Q: The target is a GIY-YIG domain-containing protein from Dehalococcoidia, with this sequence: MEWCQIEWKGYYPISTNLTIPSSVNGSGIYAIYEGSGRTPQKLLYIGETYQQTFSQRLKQHQRQWLYKIDTKLLVAFGQVNLPKGTRISIERILDIESCFIYELRPPYNNMSKNGHCGRDFLIFNLGKIGVMNKVICADNKLIKLIKASNK

The starting minibinder is: MKKHKFKFELEDGSEIDLEYESDEKVEKVEVEVVPLSEYMLFIIIKINKNTYYILIDLQLGEPPALVPDDKDAILRLRFKGEGSSDIEVEVE

Computed backbone of the complex, before any changes:
């Protein structure tokens, strides 16, 4: 099992001309929410970028499906911080994204019927985490343990 | 701020020392230690209603990754394995 920290920045209203601060415009994970004002209420989608900017991915989503949604939309951007000596890669980003989709089951993500494929990550969410758990993983035993400790 | 100190001894003889600084009275402290591998230890600490998650990676010898939960408190953890090094972590 590998681990990472994700530092989340947000919540930015999604509009036709969304301006993204340079400090968050890079490769990583992003989360799209339905919300009210600047408050996220429901997670809709988890996505990734690798060697594309978050801006490029959001423009693609705007053309493909976001324009059809009438409710207030917010986005948060997650910078993936890996342990010292561990290199970022498309495979790691995809495995991390898959952990989020597996545990959180966002309604606009396509879930593989075989569940999570790839390496397991223990993911620590920091900053503007919306309605997400502080810790994300794709291990069912560990998910149950974390849920039980919060009771 | 008040300082609270707790010590936990694990079955293998390892020790966890906690120091918690807060204005709140500490009514309950729970510690769950989950070995993820030979060299990764996942620690869940519940103090009253606040939950802290700490990962100790014994192979790297670096400070663990942390998920801060409470900005009005300071949590210090020292892990003392049967090895040669102590590992200290501060969460704010």
């Amino acid at each position: 099992m590998e681990w990472c920290q994700i530092e989340w920045k947000g919540y930015y209203p999604i509009s036709t001309n969304l301006t993204i601060p340079s400090s968050v415009n890079g490769s990583g994970i992003y989360a799209i929410y339905e919300g009210s004002g600047r408050t996220p209420q429901k997670l809709l989608y988890i996505g990734e970028t690798y060697q594309q900017t978050f801006s490029q991915r959001l423009k693609q989503h705007q053309r493909q499906w976001l324009y059809k949604i009438d409710t207030k939309l917010l986005v948060a951007f997650g910078q993936v911080n890996l342990p010292k000596g561990t290199r970022i890669s498309i495979e790691r980003i995809l495995d991390i994204e898959s952990c989020f989709i597996y545990e959180l089951r966002p309604p606009y993500n396509n879930m593989s019927k075989n569940g999570h494929c790839g390496r397991d990550f223990l993911i620590f969410n920091l900053g503007k985490i919306g309605v997400m758990n502080k810790v994300i993983c794709a291990d069912n035993k560990l998910i149950k343990l974390i849920k039980a400790s919060n009771k | 701020m008040k300082k609270h100190k707790f010590k936990f001894e694990l079955e293998d003889g390892s020790e966890i020392d906690l120091e918690y600084e807060s204005d709140e009275k500490v009514e309950k402290v729970e510690v769950e230690v989950v070995p993820l591998s030979e060299y990764m230890l996942f620690i869940i600490i519940k103090i009253n209603k606040n939950t802290y998650y700490i990962l100790i990676d014994l192979q790297l010898g670096e400070p663990p990754a942390l998920v801060p939960d409470d900005k009005d408190a300071i949590l210090r953890l020292r892990f003392k394995g049967e090895g040669s090094s102590d590992i200290e972590v501060e969460v704010e």

How does it sit?

A: Every structure here is a model, so each effect on binding is a prediction. The binder lays a sheet across the target. Its F42, Y53 and L55 cover a hydrophobic patch including target L122, F124, V135 and I146, while its E32 and V34 rest on helix residue L145. A binder loop runs past target W3, Q5 and K84, and its D69 forms a salt bridge with target K134.

Q: What does A65Y/V67M do?

A: It is predicted to be neutral, so the start remains the parent sequence. In the loop, Y65 gains a hydrogen bond to target Q5 but leaves W3, and M67 adds contact with target N125 and L126. More contact need not mean a better design.

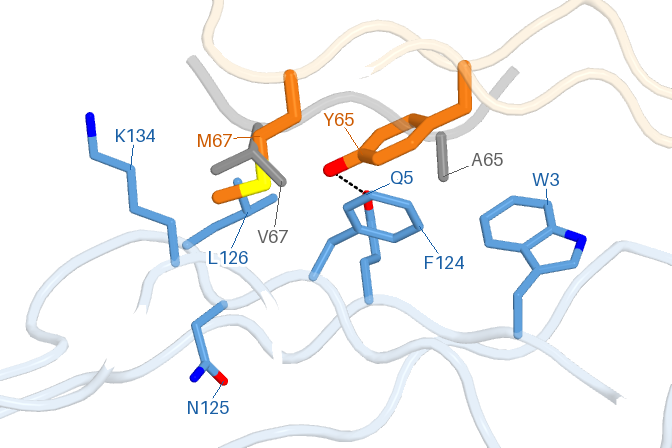
A65Y/V67M near target W3, Q5, F124 and K134, with old side chains gray, new ones orange and target residues blue. Throughout, dashed lines are the polar contacts of just the one model drawn; some don't hold up in repeat predictions, and the text doesn't count them.

Q: And M40Q/L66V?

A: This variant is predicted to boost binding and becomes the parent sequence. On its strand, Q40 still lies against target M1, and its amide adds a backbone hydrogen bond that methionine's side chain does not make. That may explain the gain, though the substitutions are not separated. V66, like the leucine, only grazes the target.

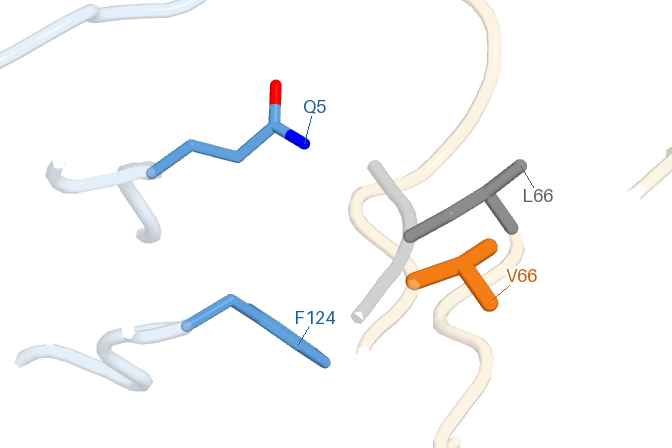
L66V beside target Q5 and F124.

Q: How does T51P/L60K fare?

A: The pair is predicted to be neutral and is set aside. P51 settles against target S149, and loop residue K60 adds contact with target W3 and a hydrogen bond to T86. Binder V34 meanwhile leaves target L145, perhaps offsetting these gains.

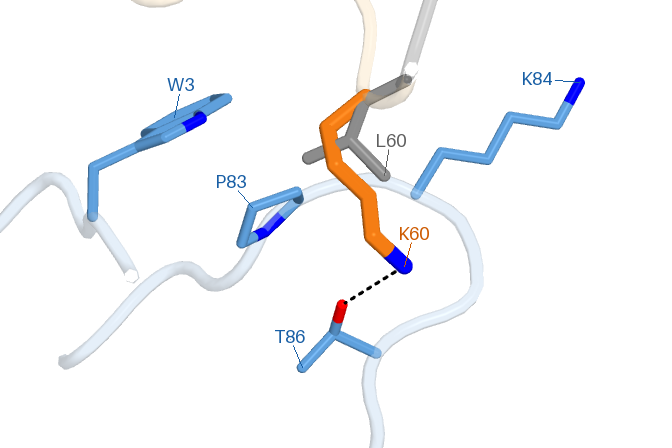
L60K with target W3, P83, K84 and T86.

Q: What about E62D/A65V?

A: Binding is predicted to be unchanged, and the parent sequence stays. The shorter D62 no longer reaches target K84, and V65 loses alanine's packing on target W3, Q5 and F124. These loop contacts seem dispensable in this parent sequence.

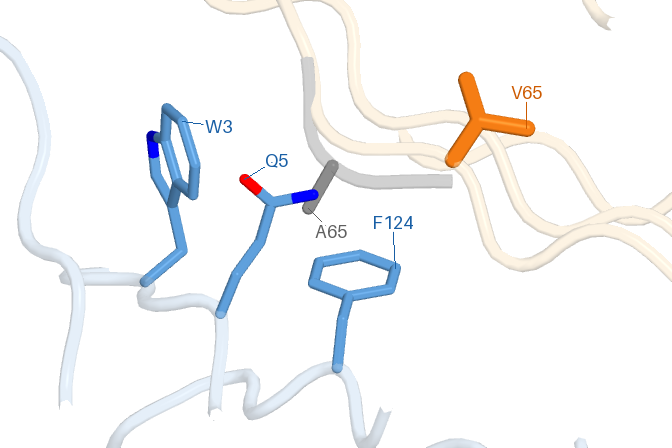
A65V near target W3, Q5 and F124.

Q: What happens with Q40M/Y53P?

A: It is predicted to diminish binding greatly, leaving no reliable pose. Y53 had covered target F124, K134, V135 and I146 and hydrogen-bonded to N150. Proline lacks both the ring's reach and the backbone NH used in strand pairing. Since the start holds a pose with M40, Y53P is the likelier cause.

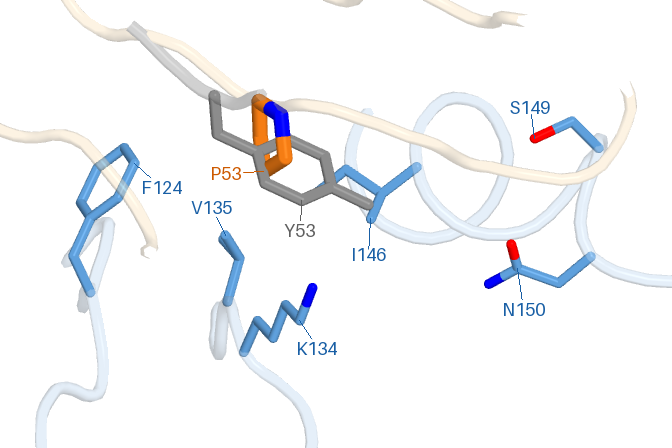
Y53P with target F124, V135, I146 and N150.

Q: And L60T/V67P in the loop?

A: These substitutions are predicted to be beneficial and are carried forward. P67 trades valine's packing on target F124, L126 and K134 for a backbone hydrogen bond to K134. T60 largely withdraws from target P83, while binder E62 gains contact with W3. Proline may steady the loop, but neither substitution appears alone.

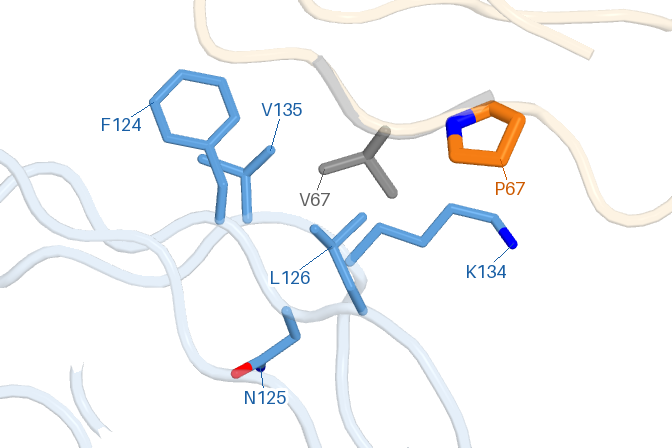
V67P beside target F124, L126 and K134.

Q: What comes of K46T/P68W?

A: The variant is predicted to be strongly deleterious. T46 is too short to keep lysine's hydrogen bond to the target K151 backbone. W68 gains packing on target K134, but binder Y53 and E62 lose hydrogen bonds elsewhere. Losing either the strand's long side chain or the loop's proline could be responsible.

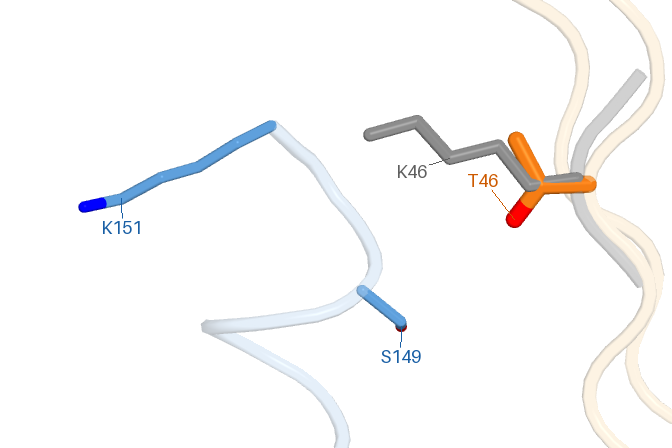
K46T near target S149 and K151.

Q: How about E62D/P64Y?

A: This is predicted to diminish binding. E62 now touches target W3 and P83 and hydrogen-bonds to the K84 backbone, whereas D62 makes no lasting contact. Y64 keeps proline's partners, target W3, Q5 and F124, and adds a hydrogen bond to Q5. The earlier tolerance of E62D points toward P64Y, although E62 had less to lose then.

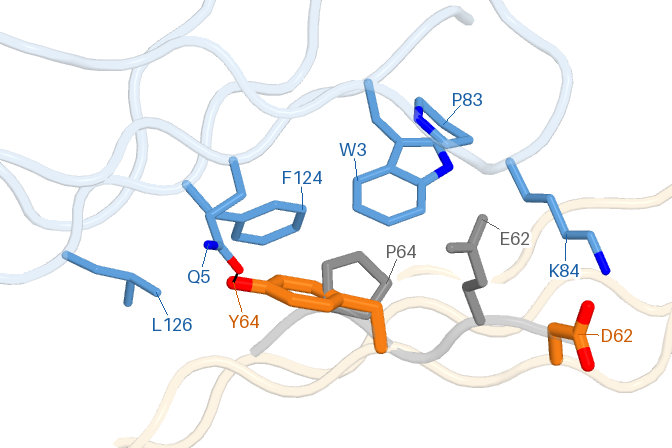
E62D/P64Y with target W3, Q5, K84 and F124.

Q: What does F42E/P67Q do?

A: It is predicted to be severely deleterious, and no dependable pose emerges. F42 had packed among target L122, F124, L142 and I146, where burying a carboxylate should be costly. Replacing P67 may also loosen the loop, so the blame could be shared.

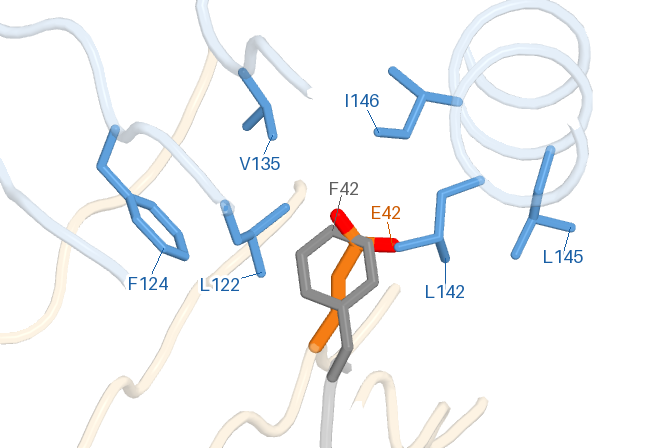
F42E, laid onto the parent sequence's pose, with target L122, F124, L142 and I146.

Q: And T60R/P64H?

A: Binding is predicted to be greatly diminished. R60 gains hydrogen bonds to target T86 and the K84 backbone, and H64 gains one to Q5. However, binder E62 loses its hold on target W3 and K84, and binder L55 leaves L122. Both variants replacing P64 fare poorly, suggesting that its ring shapes the loop.

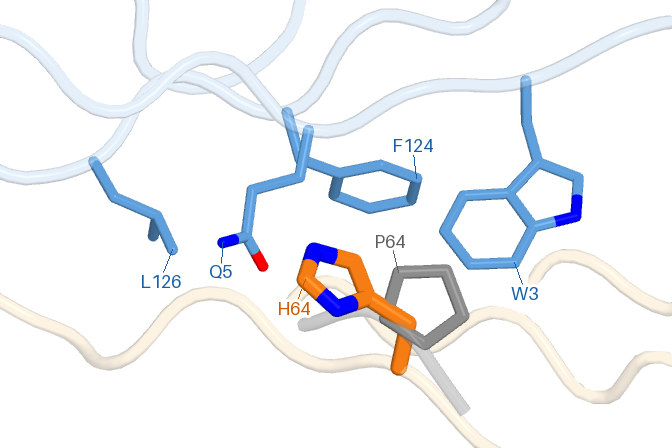
P64H beside target W3, Q5 and F124.

Q: What is the effect of F42L/Y53R?

A: The pair is predicted to be deleterious. L42 keeps only target I146, giving up L122, F124 and L142. R53 retains target V135 and the hydrogen bond to N150, but loses I146 and the bond to S149. The aromatic rings probably cover this hydrophobic surface better.

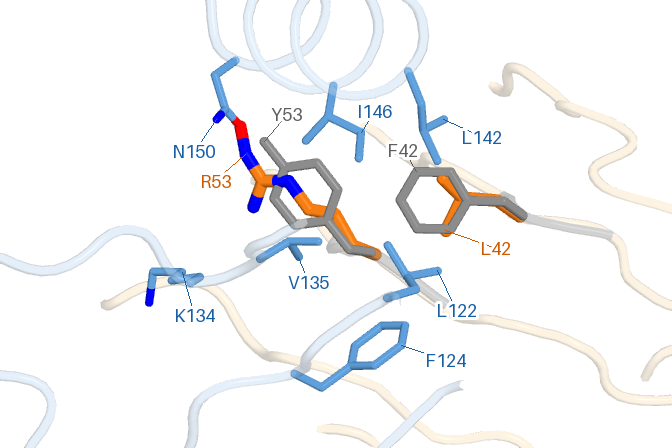
F42L/Y53R with target L122, F124, V135, I146 and N150.

Q: How does V34A/K46R compare?

A: It is predicted to be neutral and is not kept. R46 preserves the hydrogen bond to the target K151 backbone, as another long, basic side chain might. A34 and binder E32 both lose packing on target L145, which suggests those contacts are peripheral.

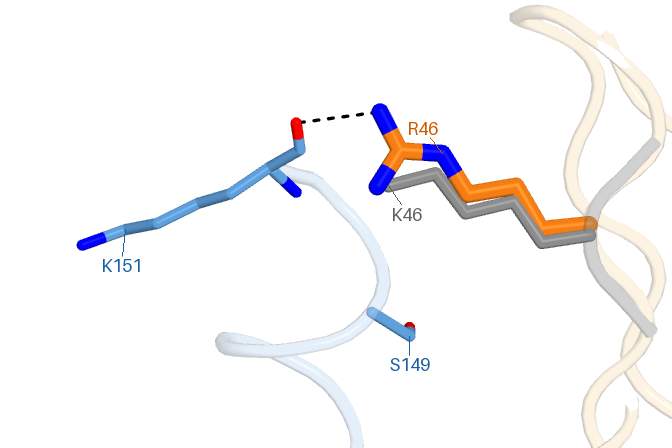
K46R near target S149 and K151.

Q: What about Q40N/P67S?

A: This variant is predicted to diminish binding. N40, one carbon shorter, misses the target M1 backbone, and S67 loses the backbone hydrogen bond to target K134. Either loss could matter, and new hydrogen bonds from binder T51 apparently do not compensate.

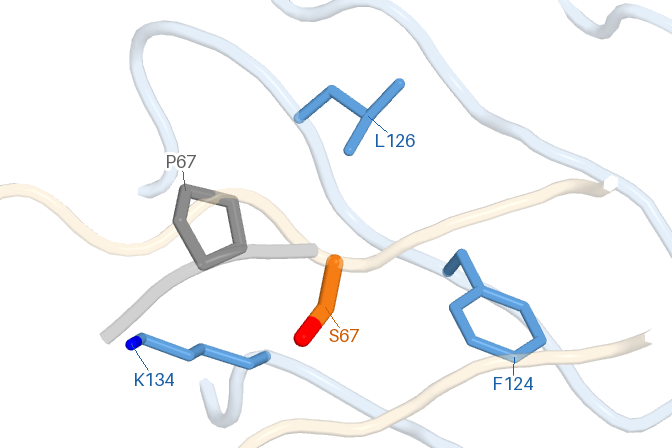
P67S with target F124, L126 and K134, the old binder laid onto the new pose.

Q: And E32M/L36Q?

A: Together they are predicted to diminish binding sharply, with no trustworthy pose. These strand positions had touched target L145 and L142, respectively. Since E32's contact seemed expendable, placing polar Q36 against a leucine is the more plausible problem.

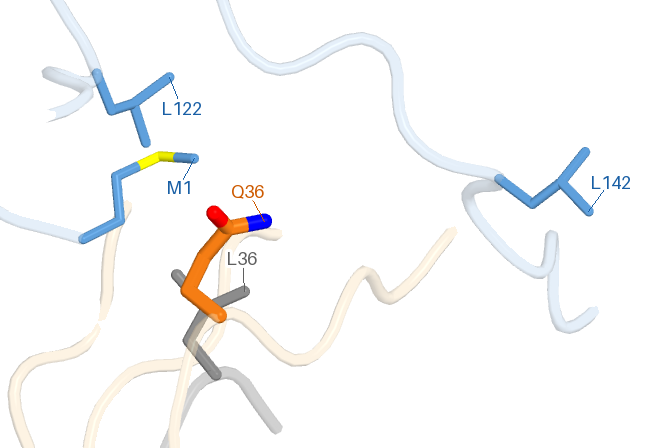
L36Q near target M1, L122 and L142.

Q: What happens with T51P/E62Q?

A: It is predicted to boost binding and becomes the parent sequence. P51 packs on target S149, which threonine only brushed. Q62 keeps glutamate's contacts and backbone hydrogen bond while adding packing on target K84, and binder Y53 regains K134. T51P was part of a neutral pair earlier, hinting at a role for the uncharged Q62, though its effect is not isolated.

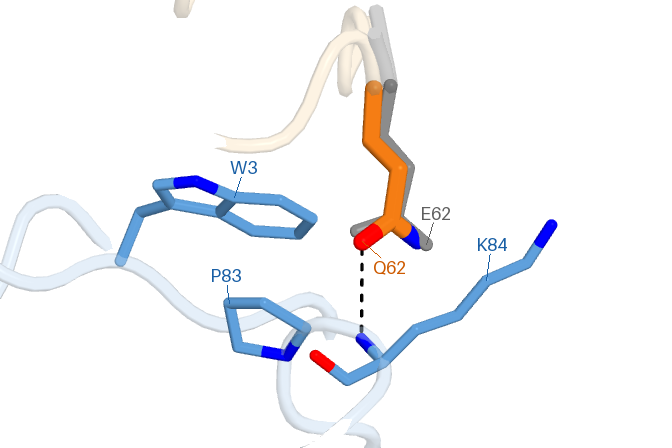
E62Q with target W3, P83 and K84.

Q: How does V66A/D69E fare?

A: It is predicted to be highly deleterious. V66 now packs on target F124, L126 and K134, which alanine hardly reaches. E69 keeps the charge but loses the salt bridge to target K134, so length seems to matter. Binder Q62 also leaves target W3 and P83, suggesting a wider loop shift.

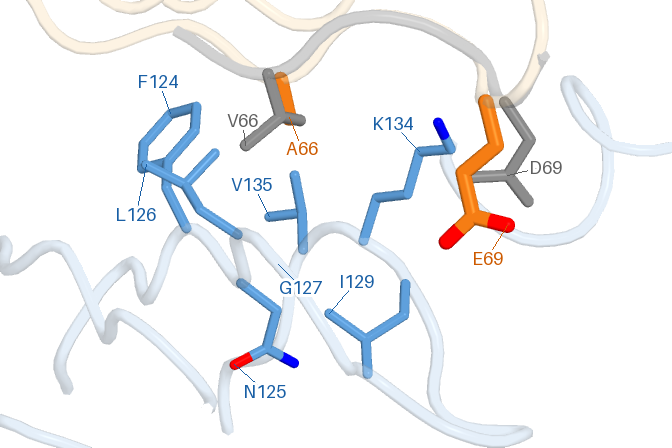
V66A/D69E near target F124, L126 and K134.

Q: What about Y53L/L55I?

A: These strand substitutions are predicted to diminish binding substantially. L53 still touches target V135 and I146, but loses K134 and, lacking a hydroxyl, the hydrogen bonds to S149 and N150. I55 keeps leucine's partners, target W3, L122 and F124, so losing tyrosine is the likelier cause.

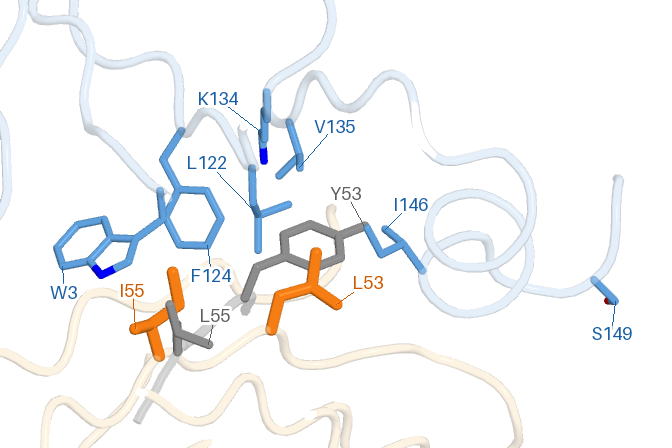
Y53L/L55I with target W3, F124, V135, I146 and S149.

Q: And V34F/I54S?

A: The variant is predicted to be strongly deleterious. F34 gains packing on target L145, S54 barely meets F124, much like isoleucine, and binder Q62 leaves target W3 and P83. The local contacts do not explain so large a drop, though I54 may support the binder's own fold.

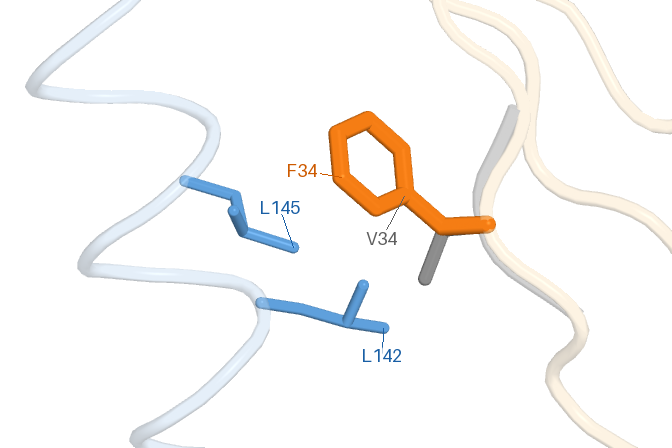
V34F beside target L142 and L145.

Q: Which design is best overall?

A: The one carrying M40Q/T51P/L60T/E62Q/L66V/V67P, which has a confidently modelled interface and is predicted to boost binding greatly over the start: MKKHKFKFELEDGSEIDLEYESDEKVEKVEVEVVPLSEYQLFIIIKINKNPYYILIDLQTGQPPAVPPDDKDAILRLRFKGEGSSDIEVEVE

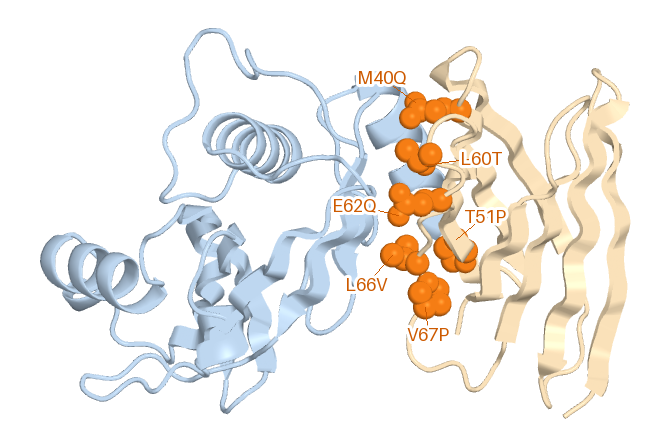
The whole final complex, with the target pale blue, the binder pale orange and side chains that differ from the start as orange spheres.

Q: What does this target want from a binder?

A: Because the substitutions come in pairs, individual roles are inferred. The predictions favor a hydrophobic center, with binder L36, F42 and L55 covering target W3, L122, F124, L142 and I146. Binder position 53 suits tyrosine, whose ring packs on target V135 and I146 while its hydroxyl can bond to S149 and N150.

Around that center, they favor glutamines at binder positions 40 and 62, long enough to reach the target backbone at M1 and K84, and a long, basic residue at 46. In the loop, they favor P64 against target W3, V66 against F124 and L126, and P67 and D69 holding K134.

They disfavor polar or charged residues at binder positions 36 and 42, loss of the tyrosine, and replacement of the loop prolines. Extra hydrogen bonds or bulk at the edges bring no predicted benefit when established contacts slip in exchange.